Designing a nanobody against an N-acetyltransferase domain-containing protein

The target is an N-acetyltransferase domain-containing protein, represented by this sequence: MKIDLIRASLKDIKEIWEMQVKSFKNFLDKYQDFETNPANESISNVEMRLKQNFTFFYFIFVDNKKVGAIRVVDYKERGRNKRISPIFVLPEYRNKGIAQSAIKICEEIHGNTNWELSTILQEKGNCYLYEKLGYHPTGKTQVINDRLTLIFYEK

The starting nanobody, numbered sequentially like the target, is: EVQLLESGGGEVQPGGSLRLSCAASGFTLSRYQTSWYRQAPGKQREWVSTIDRRGSTYYAESVKGRFTISRDNAKNTLYLQMSSLRAEDTAVYYCATPEDPDDDYIGGWELKYWGQGTLVTVKP

A model of the two together, with the target as the first chain:
């Protein structure tokens, strides 16, 4: 299984948005965070992110198939953490270590230290995945609704 | 307490111009990335324009070349100068600021303060 990252551009706005909606639909249904869930986000927010000079959006390819995406926020400044936000893999390609490999590739590209991210506290499998990659909780959480709490990690 | 108050909306003929204002209180605008959004009836709220802490400006393609975002730090006020207005620009316009100065939200989980909005109607 060969995993590659290829940088997306402004021409890819619609495709990223469609993959994002598909990839987060189950969480939207489960957590009912209608105001904030990536599956309910307008396409114009994807356009905004791709226009930011500190956004590096990559498609994730497995054996030449586009299976997900990962966005890195990298300000290129000392004292500022890089951030993963979002990362998603299409439902049919999950549980194959693809997200883990994509994160490691981003760490090779952008640097191995000074990272942050957040994830759903109630999704314990994802929390374990990040901890296995060397991330640790910062102690910060944020309640979104009765069902969903964000937990914050750094490395 | 963070508060945002939009003004300057109204009715305008096609091809006309309006200037929207967003008066901010409870924080210093120049320390934050601040944005204009709009929502037409029956549609999702959509991003229009952003000005970052360093003064760089970004525009949605639908408004680029017609709208100009700016701010006046002395008045702590964000502006949107709209020109060459079209029927599809009819919407309630909102200003927004992130909870974090650098617009640090994750996975589309947006944590922003919003104003109440000002209505812009472009006549048929």
């Amino acid at each position: 299984m060969k995993i590659d990252l290829i940088r997306a551009s402004l021409k890819d706005i619609k495709e990223i948005w469609e993959m994002q909606v598909k990839s987060f639909k189950n969480f939207l249904d489960k957590y009912q965070d209608f105001e904030t869930n990536p599956a309910n986000e307008s396409i114009s927010n994807v356009e905004m992110r791709l226009k930011q000079n500190f956004t590096f959006f990559y498609f994730i390819f497995v054996d030449n198939k586009k299976v997900g995406a990962i966005r890195v926020v990298d300000y290129k400044e000392r004292g500022r953490n890089k951030r993963i936000s979002p990362i998603f893999v299409l439902p049919e390609y999950r549980n194959k270590g693809i997200a883990q490999s994509a994160i490691k590739i981003c760490e090779e590209i952008h640097g191995n230290t000074n990272w942050e991210l957040s994830t759903i506290l109630q999704e314990k499998g994802n929390c374990y995945l990040y901890e296995k990659l060397g991330y640790h909780p910062t102690g910060k959480t944020q309640v979104i609704n009765d069902r969903l709490t964000l937990i914050f990690y750094e490395k | 307490e963070v508060q945002l108050l939009e003004s300057g909306g109204g009715e305008v003929q096609p091809g006309g111009s309006l200037r929207l204002s967003c008066a901010a209180s409870g924080f210093t605008l120049s320390r934050y990335q601040t944005s204009w959004y709009r929502q037409a009836p029956g549609k999702q709220r959509e991003w229009v324009s952003t000005i970052d802490r360093r003064g760089s400006t970004y525009y949605a393609e639908s408004v680029k070349g017609r709208f100009t975002i700016s701010r006046d730090n002395a008045k702590n006020t964000l502006y949107l100068q709209m020109s060459s207005l079209r029927a599809e620009d009819t919407a309630v316009y909102y200003c927004a600021t992130p909870e974090d100065p650098d617009d640090d939200y994750i996975g589309g989980w947006e944590l922003k303060y919003w104003g109440q909005g000002t209505l812009v109607t472009v006549k048929p």

All structures and binding effects are predicted from computer models, not measured.

The first mutant is Arg53→Val + Glu99→Thr + Ile106→Gly + Trp109→Ile. Binder Arg53 lies near target Arg80, and Glu99 hydrogen-bonds to target Gln142. Ile106 rests against target Ser85, Ser118 and Phe152, and Trp109 against a broad target patch including Phe24, Pro38 and Ile120. If these swaps are introduced, binding is predicted to stay about the same, so the parent sequence stands. Most of those contacts fade; relief of the arginine repulsion may compensate.

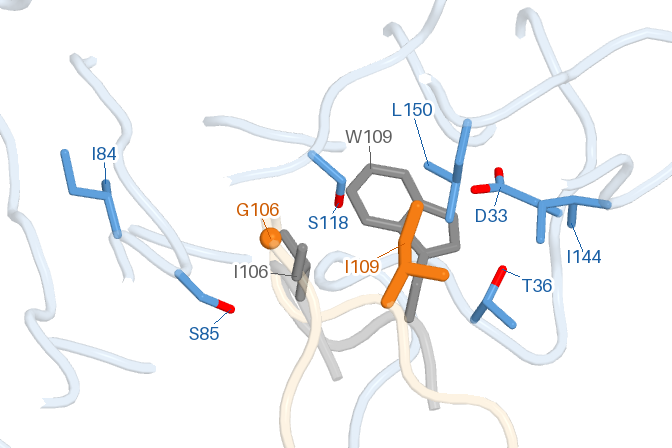
Trp109→Ile and Ile106→Gly, with old side chains gray, new ones orange, and target residues including Thr36 and Ser85 blue. Here and below, any dashes link polar atoms that lie close in one sampled model; the discussion ignores those that don't recur across predictions.

Asp102→Glu + Ile106→Thr alters two residues of the binder's CDR3 loop, one paired with target Arg80 and the other lying against target Ser85. Versus the parent sequence, this mutant is predicted to be the weaker binder. Glu102 keeps the salt bridge, but Thr106 only grazes the target, suggesting a cost from lost packing.

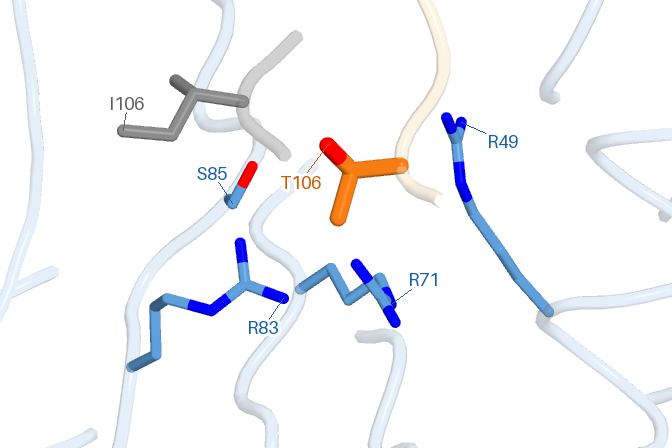
Ile106→Thr near target Arg83 and Ser85, with the old binder overlaid on the new pose.

Gly107→Tyr + Trp109→Ile replaces the broadly packed tryptophan and a glycine whose backbone bonds to target Ser85. Relative to the parent sequence, the pair seems to leave modelled complex formation unaffected, and is not kept. Tyr107 takes over target Phe24 and Ile120, perhaps standing in for the missing ring.

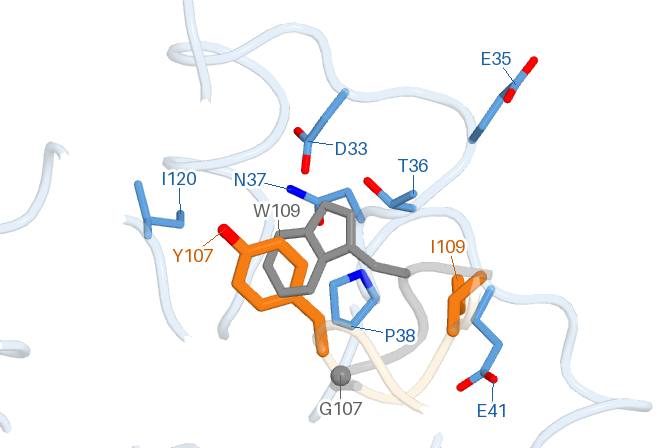
Gly107→Tyr and Trp109→Ile beside target Asn37, Pro38 and Ile120.

Tyr58→Ala + Ile106→Pro removes a CDR2 ring from target Lys51 and Gln52, along with the isoleucine beside target Ser85. With these swaps, binding is expected to weaken. Neither new residue holds a contact, and the binder shifts. Lost packing or proline's constrained backbone could be responsible.

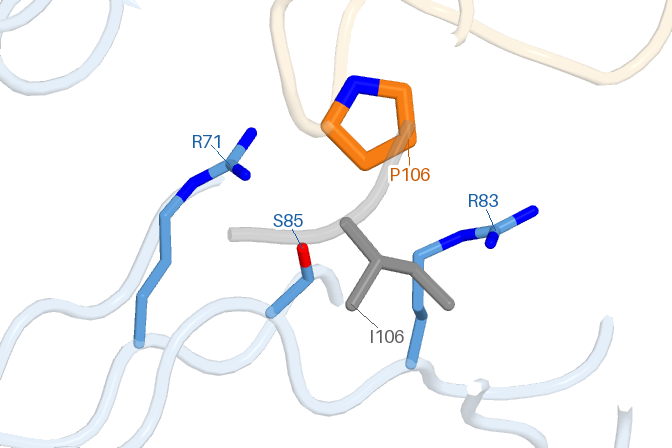
Ile106→Pro near target Arg71, Arg83 and Ser85, with the old binder overlaid on the new pose.

Ile106→Ser + Glu110→Gly changes the same isoleucine and a CDR3 glutamate that brushes target Thr36. This mutant is predicted to be much the stronger binder and becomes the parent sequence. Ser106 makes backbone hydrogen bonds to target Arg49 and Arg71 and also bonds to target Arg83, which gains a salt bridge from binder Asp103. Smaller residues may let the loop settle against these arginines, though neither swap is tested alone.

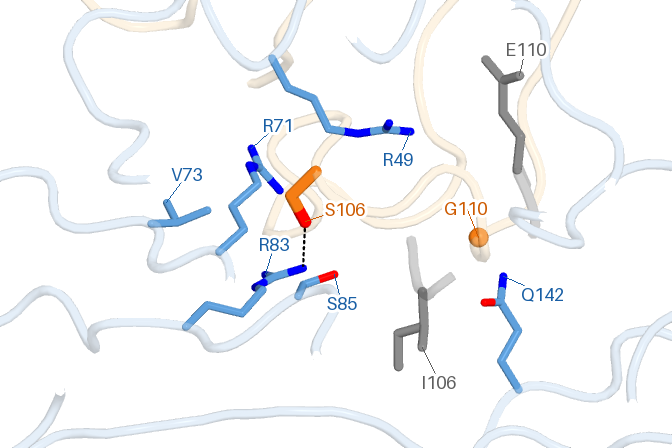
Ile106→Ser and Glu110→Gly with target Arg49, Arg71, Arg83 and Gln142, the old binder overlaid on the new pose.

In Tyr105→Val + Trp109→Tyr, the outgoing tyrosine touches target Met48, and the tryptophan target Phe24, Asn37, Pro38 and Leu150. Relative to the new parent sequence, the pair seems to strongly disfavor modelled complex formation. Val105 still reaches the methionine, but Tyr109 leaves its patch, plausibly the greater loss.

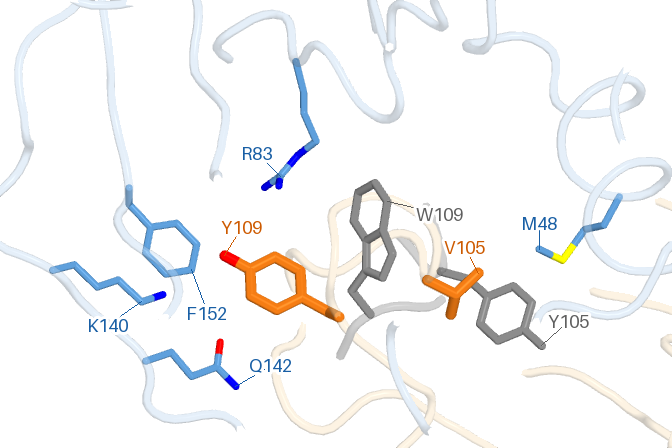
Tyr105→Val and Trp109→Tyr with target Met48 and Gln142, the old binder overlaid on the new pose.

Asp104→Thr + Trp109→Asp replaces that tryptophan and a CDR3 aspartate contacting target Gln52, Phe54 and Tyr75. If both are introduced, predicted binding weakens sharply. The binder cannot be placed reliably, so a penalty for putting charge on a largely nonpolar patch remains conjecture.

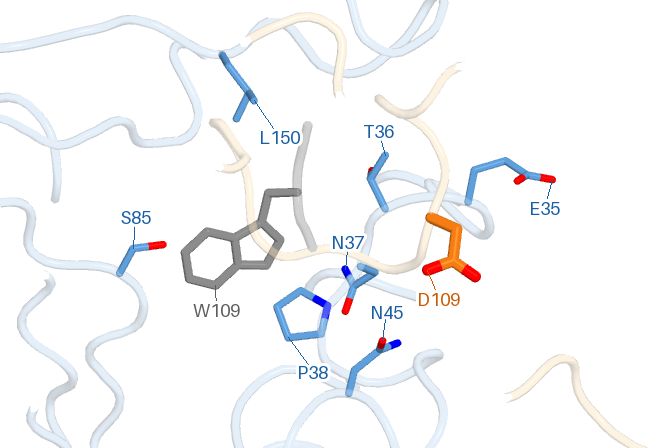
Trp109→Asp near target Pro38 and Leu150, with the mutant overlaid on the parent's pose.

Tyr58→Arg + Glu99→Ala changes a tyrosine now hydrogen-bonded to target Asn53 and a glutamate skimming target Gln142. Versus the parent sequence, this is predicted to be a far weaker binder. Arg58 still lies against target Lys51 and Gln52 but lacks the hydrogen bond, and Ala99 has no lasting contact. Positive charge beside the lysine may add to the cost.

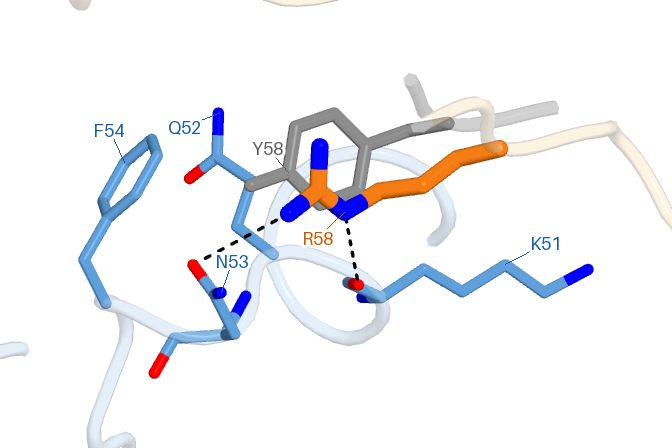
Tyr58→Arg beside target Lys51, Gln52 and Asn53.

Next is Gln33→Lys + Asp100→Tyr + Gly108→Asp + Gly110→Ser. Gln33, in CDR1, bonds to target Gln52, Asp100 pairs with target Lys140, and both glycines brush target Thr36. The set seems to strongly disfavor modelled complex formation. No dependable pose emerges, so contacts cannot explain the result.

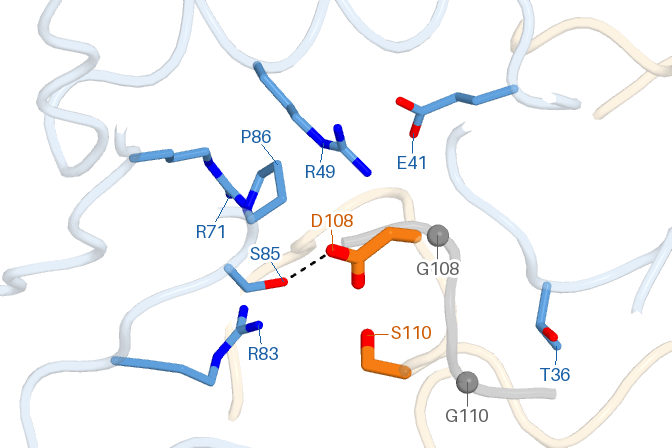
Gly108→Asp and Gly110→Ser with target Thr36, Glu41 and Arg49.

Tyr59→Trp + Glu99→Thr alters a CDR2 residue whose backbone bonds to target Lys51, and the glutamate near target Gln142. With these swaps, binding is predicted to improve, and both enter the parent sequence. Trp59 keeps the backbone bond, while Thr99 hydrogen-bonds to the glutamine. A short polar side chain may fit there, although its contribution is not isolated.

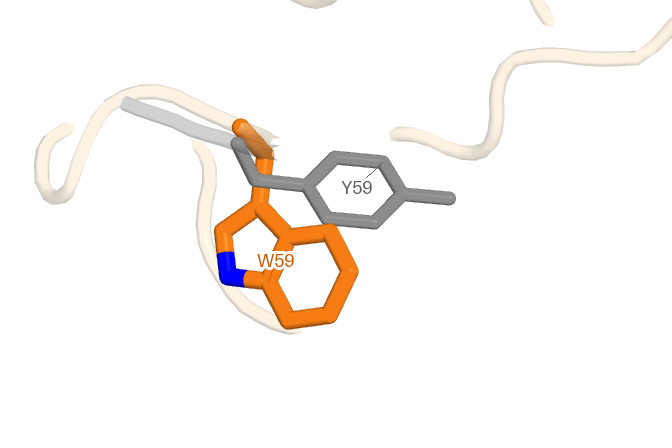
Tyr59→Trp, with no target residue close enough to draw.

Leu29→Ile + Tyr32→Arg + Trp59→Tyr + Ser106→Gly changes two CDR1 residues lacking stable contacts, restores Tyr59, and removes the serine bonded to target Arg49 and Arg83. This mutant is predicted to be the stronger binder and becomes the parent sequence. Gly106 bonds through its backbone to target Arg49 and Arg71, and binder Asp102 gains a salt bridge to target Lys140. Backbone access may matter more than a side chain at 106, though any of the swaps could contribute.

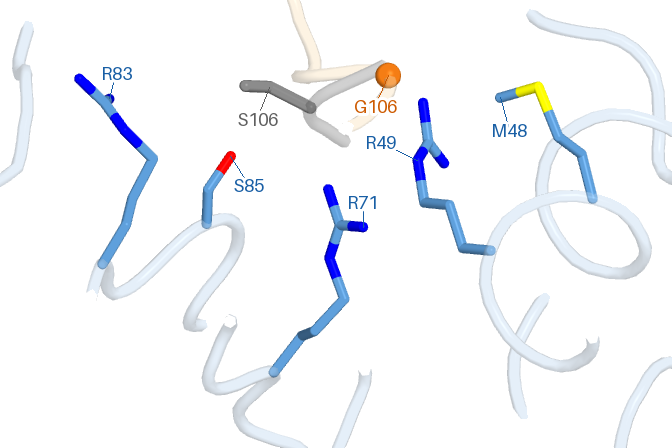
Ser106→Gly near target Arg49, Arg71 and Arg83.

In Arg54→Tyr + Thr99→His + Tyr105→Trp + Trp109→Met, the CDR2 arginine pairs with target Glu77 and the threonine bonds to target Gln142. Tyr105 now lies against target Phe54, Val73 and Arg83, while Trp109 covers its patch and bonds to target Asp33. Relative to the parent sequence, the set seems to disfavor modelled complex formation. The salt bridge and both hydrogen bonds disappear, and Met109 misses target Phe24 and Phe27. These losses probably add up.

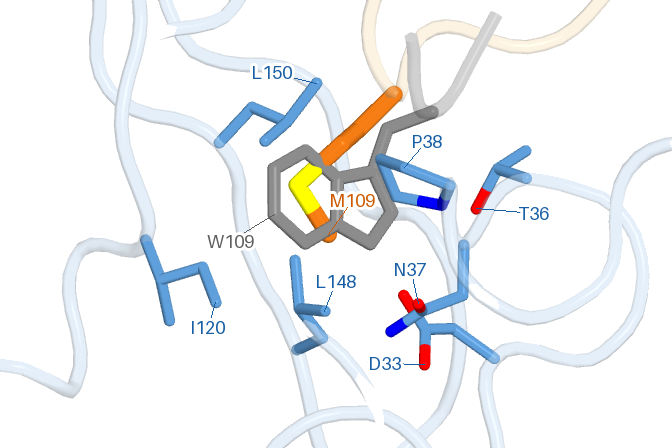
Trp109→Met among target Asp33, Pro38, Ile120 and Leu150.

Tyr58→Phe + Asp104→Glu + Tyr105→Arg + Leu111→Val replaces tyrosines bonded to target Asn53 and Arg83, a loosely engaged aspartate, and a leucine against target Thr36 and Ile144. If these are introduced, binding is expected to weaken greatly. Glu104 gains a salt bridge to target Arg80, but Phe58 loses the hydrogen bond and Val111 scarcely reaches the target. Arg105 sits beside target Arg71 and Arg83, where repulsion is likely.

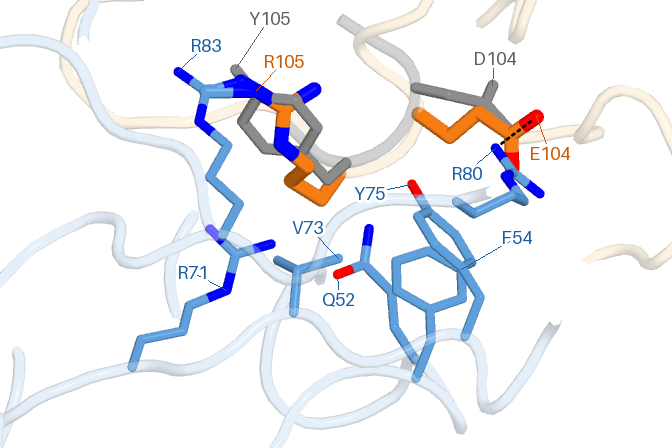
Tyr105→Arg and Asp104→Glu near target Arg71, Arg80 and Arg83.

Gly106→Ile + Gly110→Glu restores two starting residues, replacing one glycine bonded to target Arg49 and Arg71 and another grazing target Thr36. Versus the parent sequence, this is predicted to be the weaker binder. Ile106 touches target Met48 but loses the bond to target Arg71, and Glu110 gains nothing. The loop may fit better with less bulk.

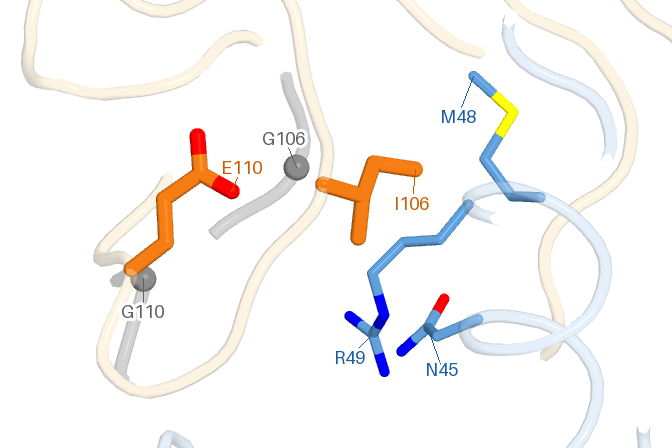
Gly106→Ile and Gly110→Glu with target Asn45, Met48 and Arg49.

Gly106→Ile + Trp109→Tyr changes both the glycine at the target's arginines and the tryptophan on its nonpolar patch. The pair seems to strongly disfavor modelled complex formation. The binder shifts, Tyr109 bonds to target Glu41 and Arg49, and binder framework residues Tyr37, Gln44 and Trp47 lose hydrogen bonds. The new contacts apparently cannot repay that wider disruption.

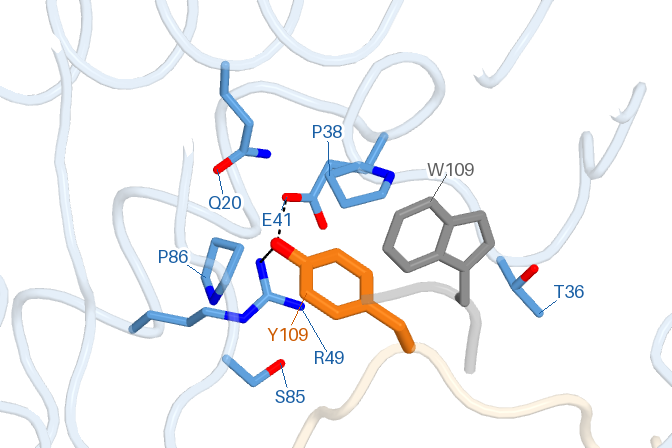
Trp109→Tyr beside target Pro38, Glu41, Arg49 and Pro86.

Arg54→Trp + Tyr58→Asp + Tyr59→Trp + Asp104→Trp alters CDR2 residues contacting target Glu77, Asn53 and Lys51, plus the aspartate skimming target Tyr75 and Arg80. With these swaps, predicted binding falls steeply. The pose is too uncertain to reveal why.

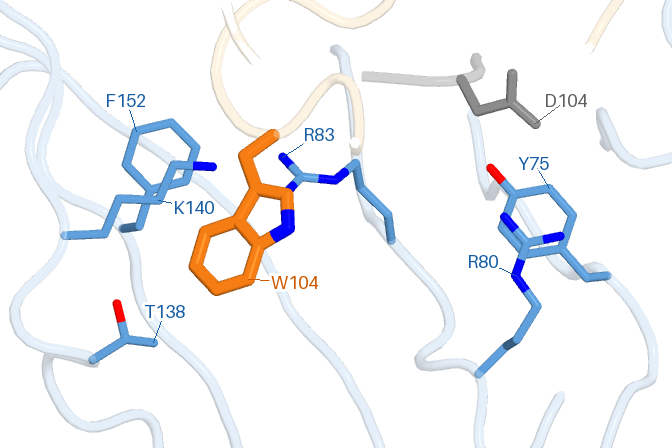
Asp104→Trp near target Tyr75, Arg80 and Arg83, with the mutant overlaid on the parent's pose.

Gln33→Met + Asp102→Asn + Trp109→Thr + Gly110→Glu replaces two lightly engaged residues, the aspartate paired with target Lys140, and the broadly packed tryptophan. Versus the parent sequence, this is predicted to be the weaker binder. Asn102 loses the salt bridge and Thr109 retains only target Pro38, both plausible causes.

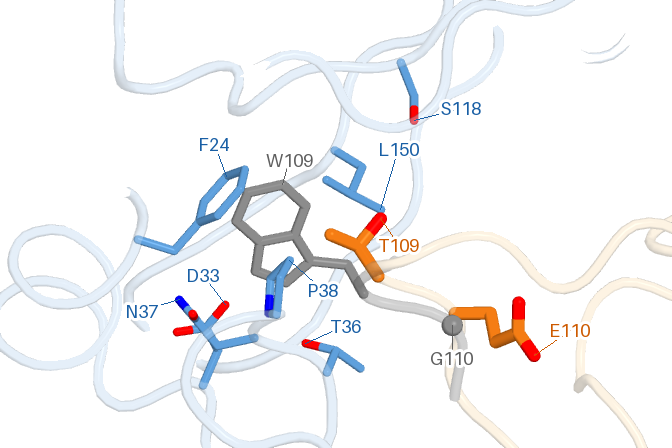
Trp109→Thr and Gly110→Glu with target Phe24, Thr36 and Pro38.

The best design carries Leu29→Ile + Tyr32→Arg + Glu99→Thr + Ile106→Gly + Glu110→Gly and is predicted to bind far better than the starting nanobody: EVQLLESGGGEVQPGGSLRLSCAASGFTISRRQTSWYRQAPGKQREWVSTIDRRGSTYYAESVKGRFTISRDNAKNTLYLQMSSLRAEDTAVYYCATPTDPDDDYGGGWGLKYWGQGTLVTVKP

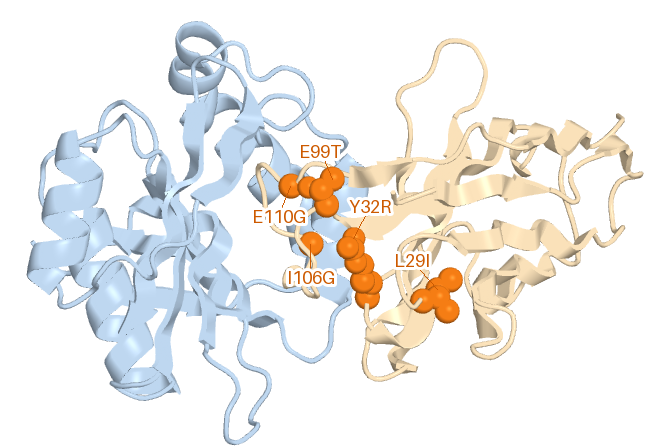
The final complex, with the target pale blue, the binder pale orange, and side chains that differ from the start as orange spheres.

The predictions favor a CDR3 that combines small residues with aromatic anchors. Glycine or serine at binder position 106, alongside Gly110, appears to let the backbone reach target Arg49 and Arg71. Tyr105 lies against target Phe54, Val73 and Arg83, while Trp109 covers target Phe24, Phe27, Pro38, Ile120 and Leu150. Isoleucine at 109 is tolerated in two combinations on the starting sequence, but every later mutant lacking the tryptophan fares worse.

Around this core, the models favor Thr99 for target Gln142, aspartates at 100 and 102 for target Lys140, and Tyr58, with its ring and hydroxyl, for target Lys51 to Asn53. Binder Arg54 pairs with target Glu77, and the unvaried framework residues Tyr37, Gln44, Trp47 and Glu61 hold the target between Asn40 and Lys51. Because swaps always come in groups, individual preferences remain inferences. The predictions nonetheless argue against arginine at binder positions 58 and 105, branched residues or proline at 106, and giving up the packing that Trp109 supplies.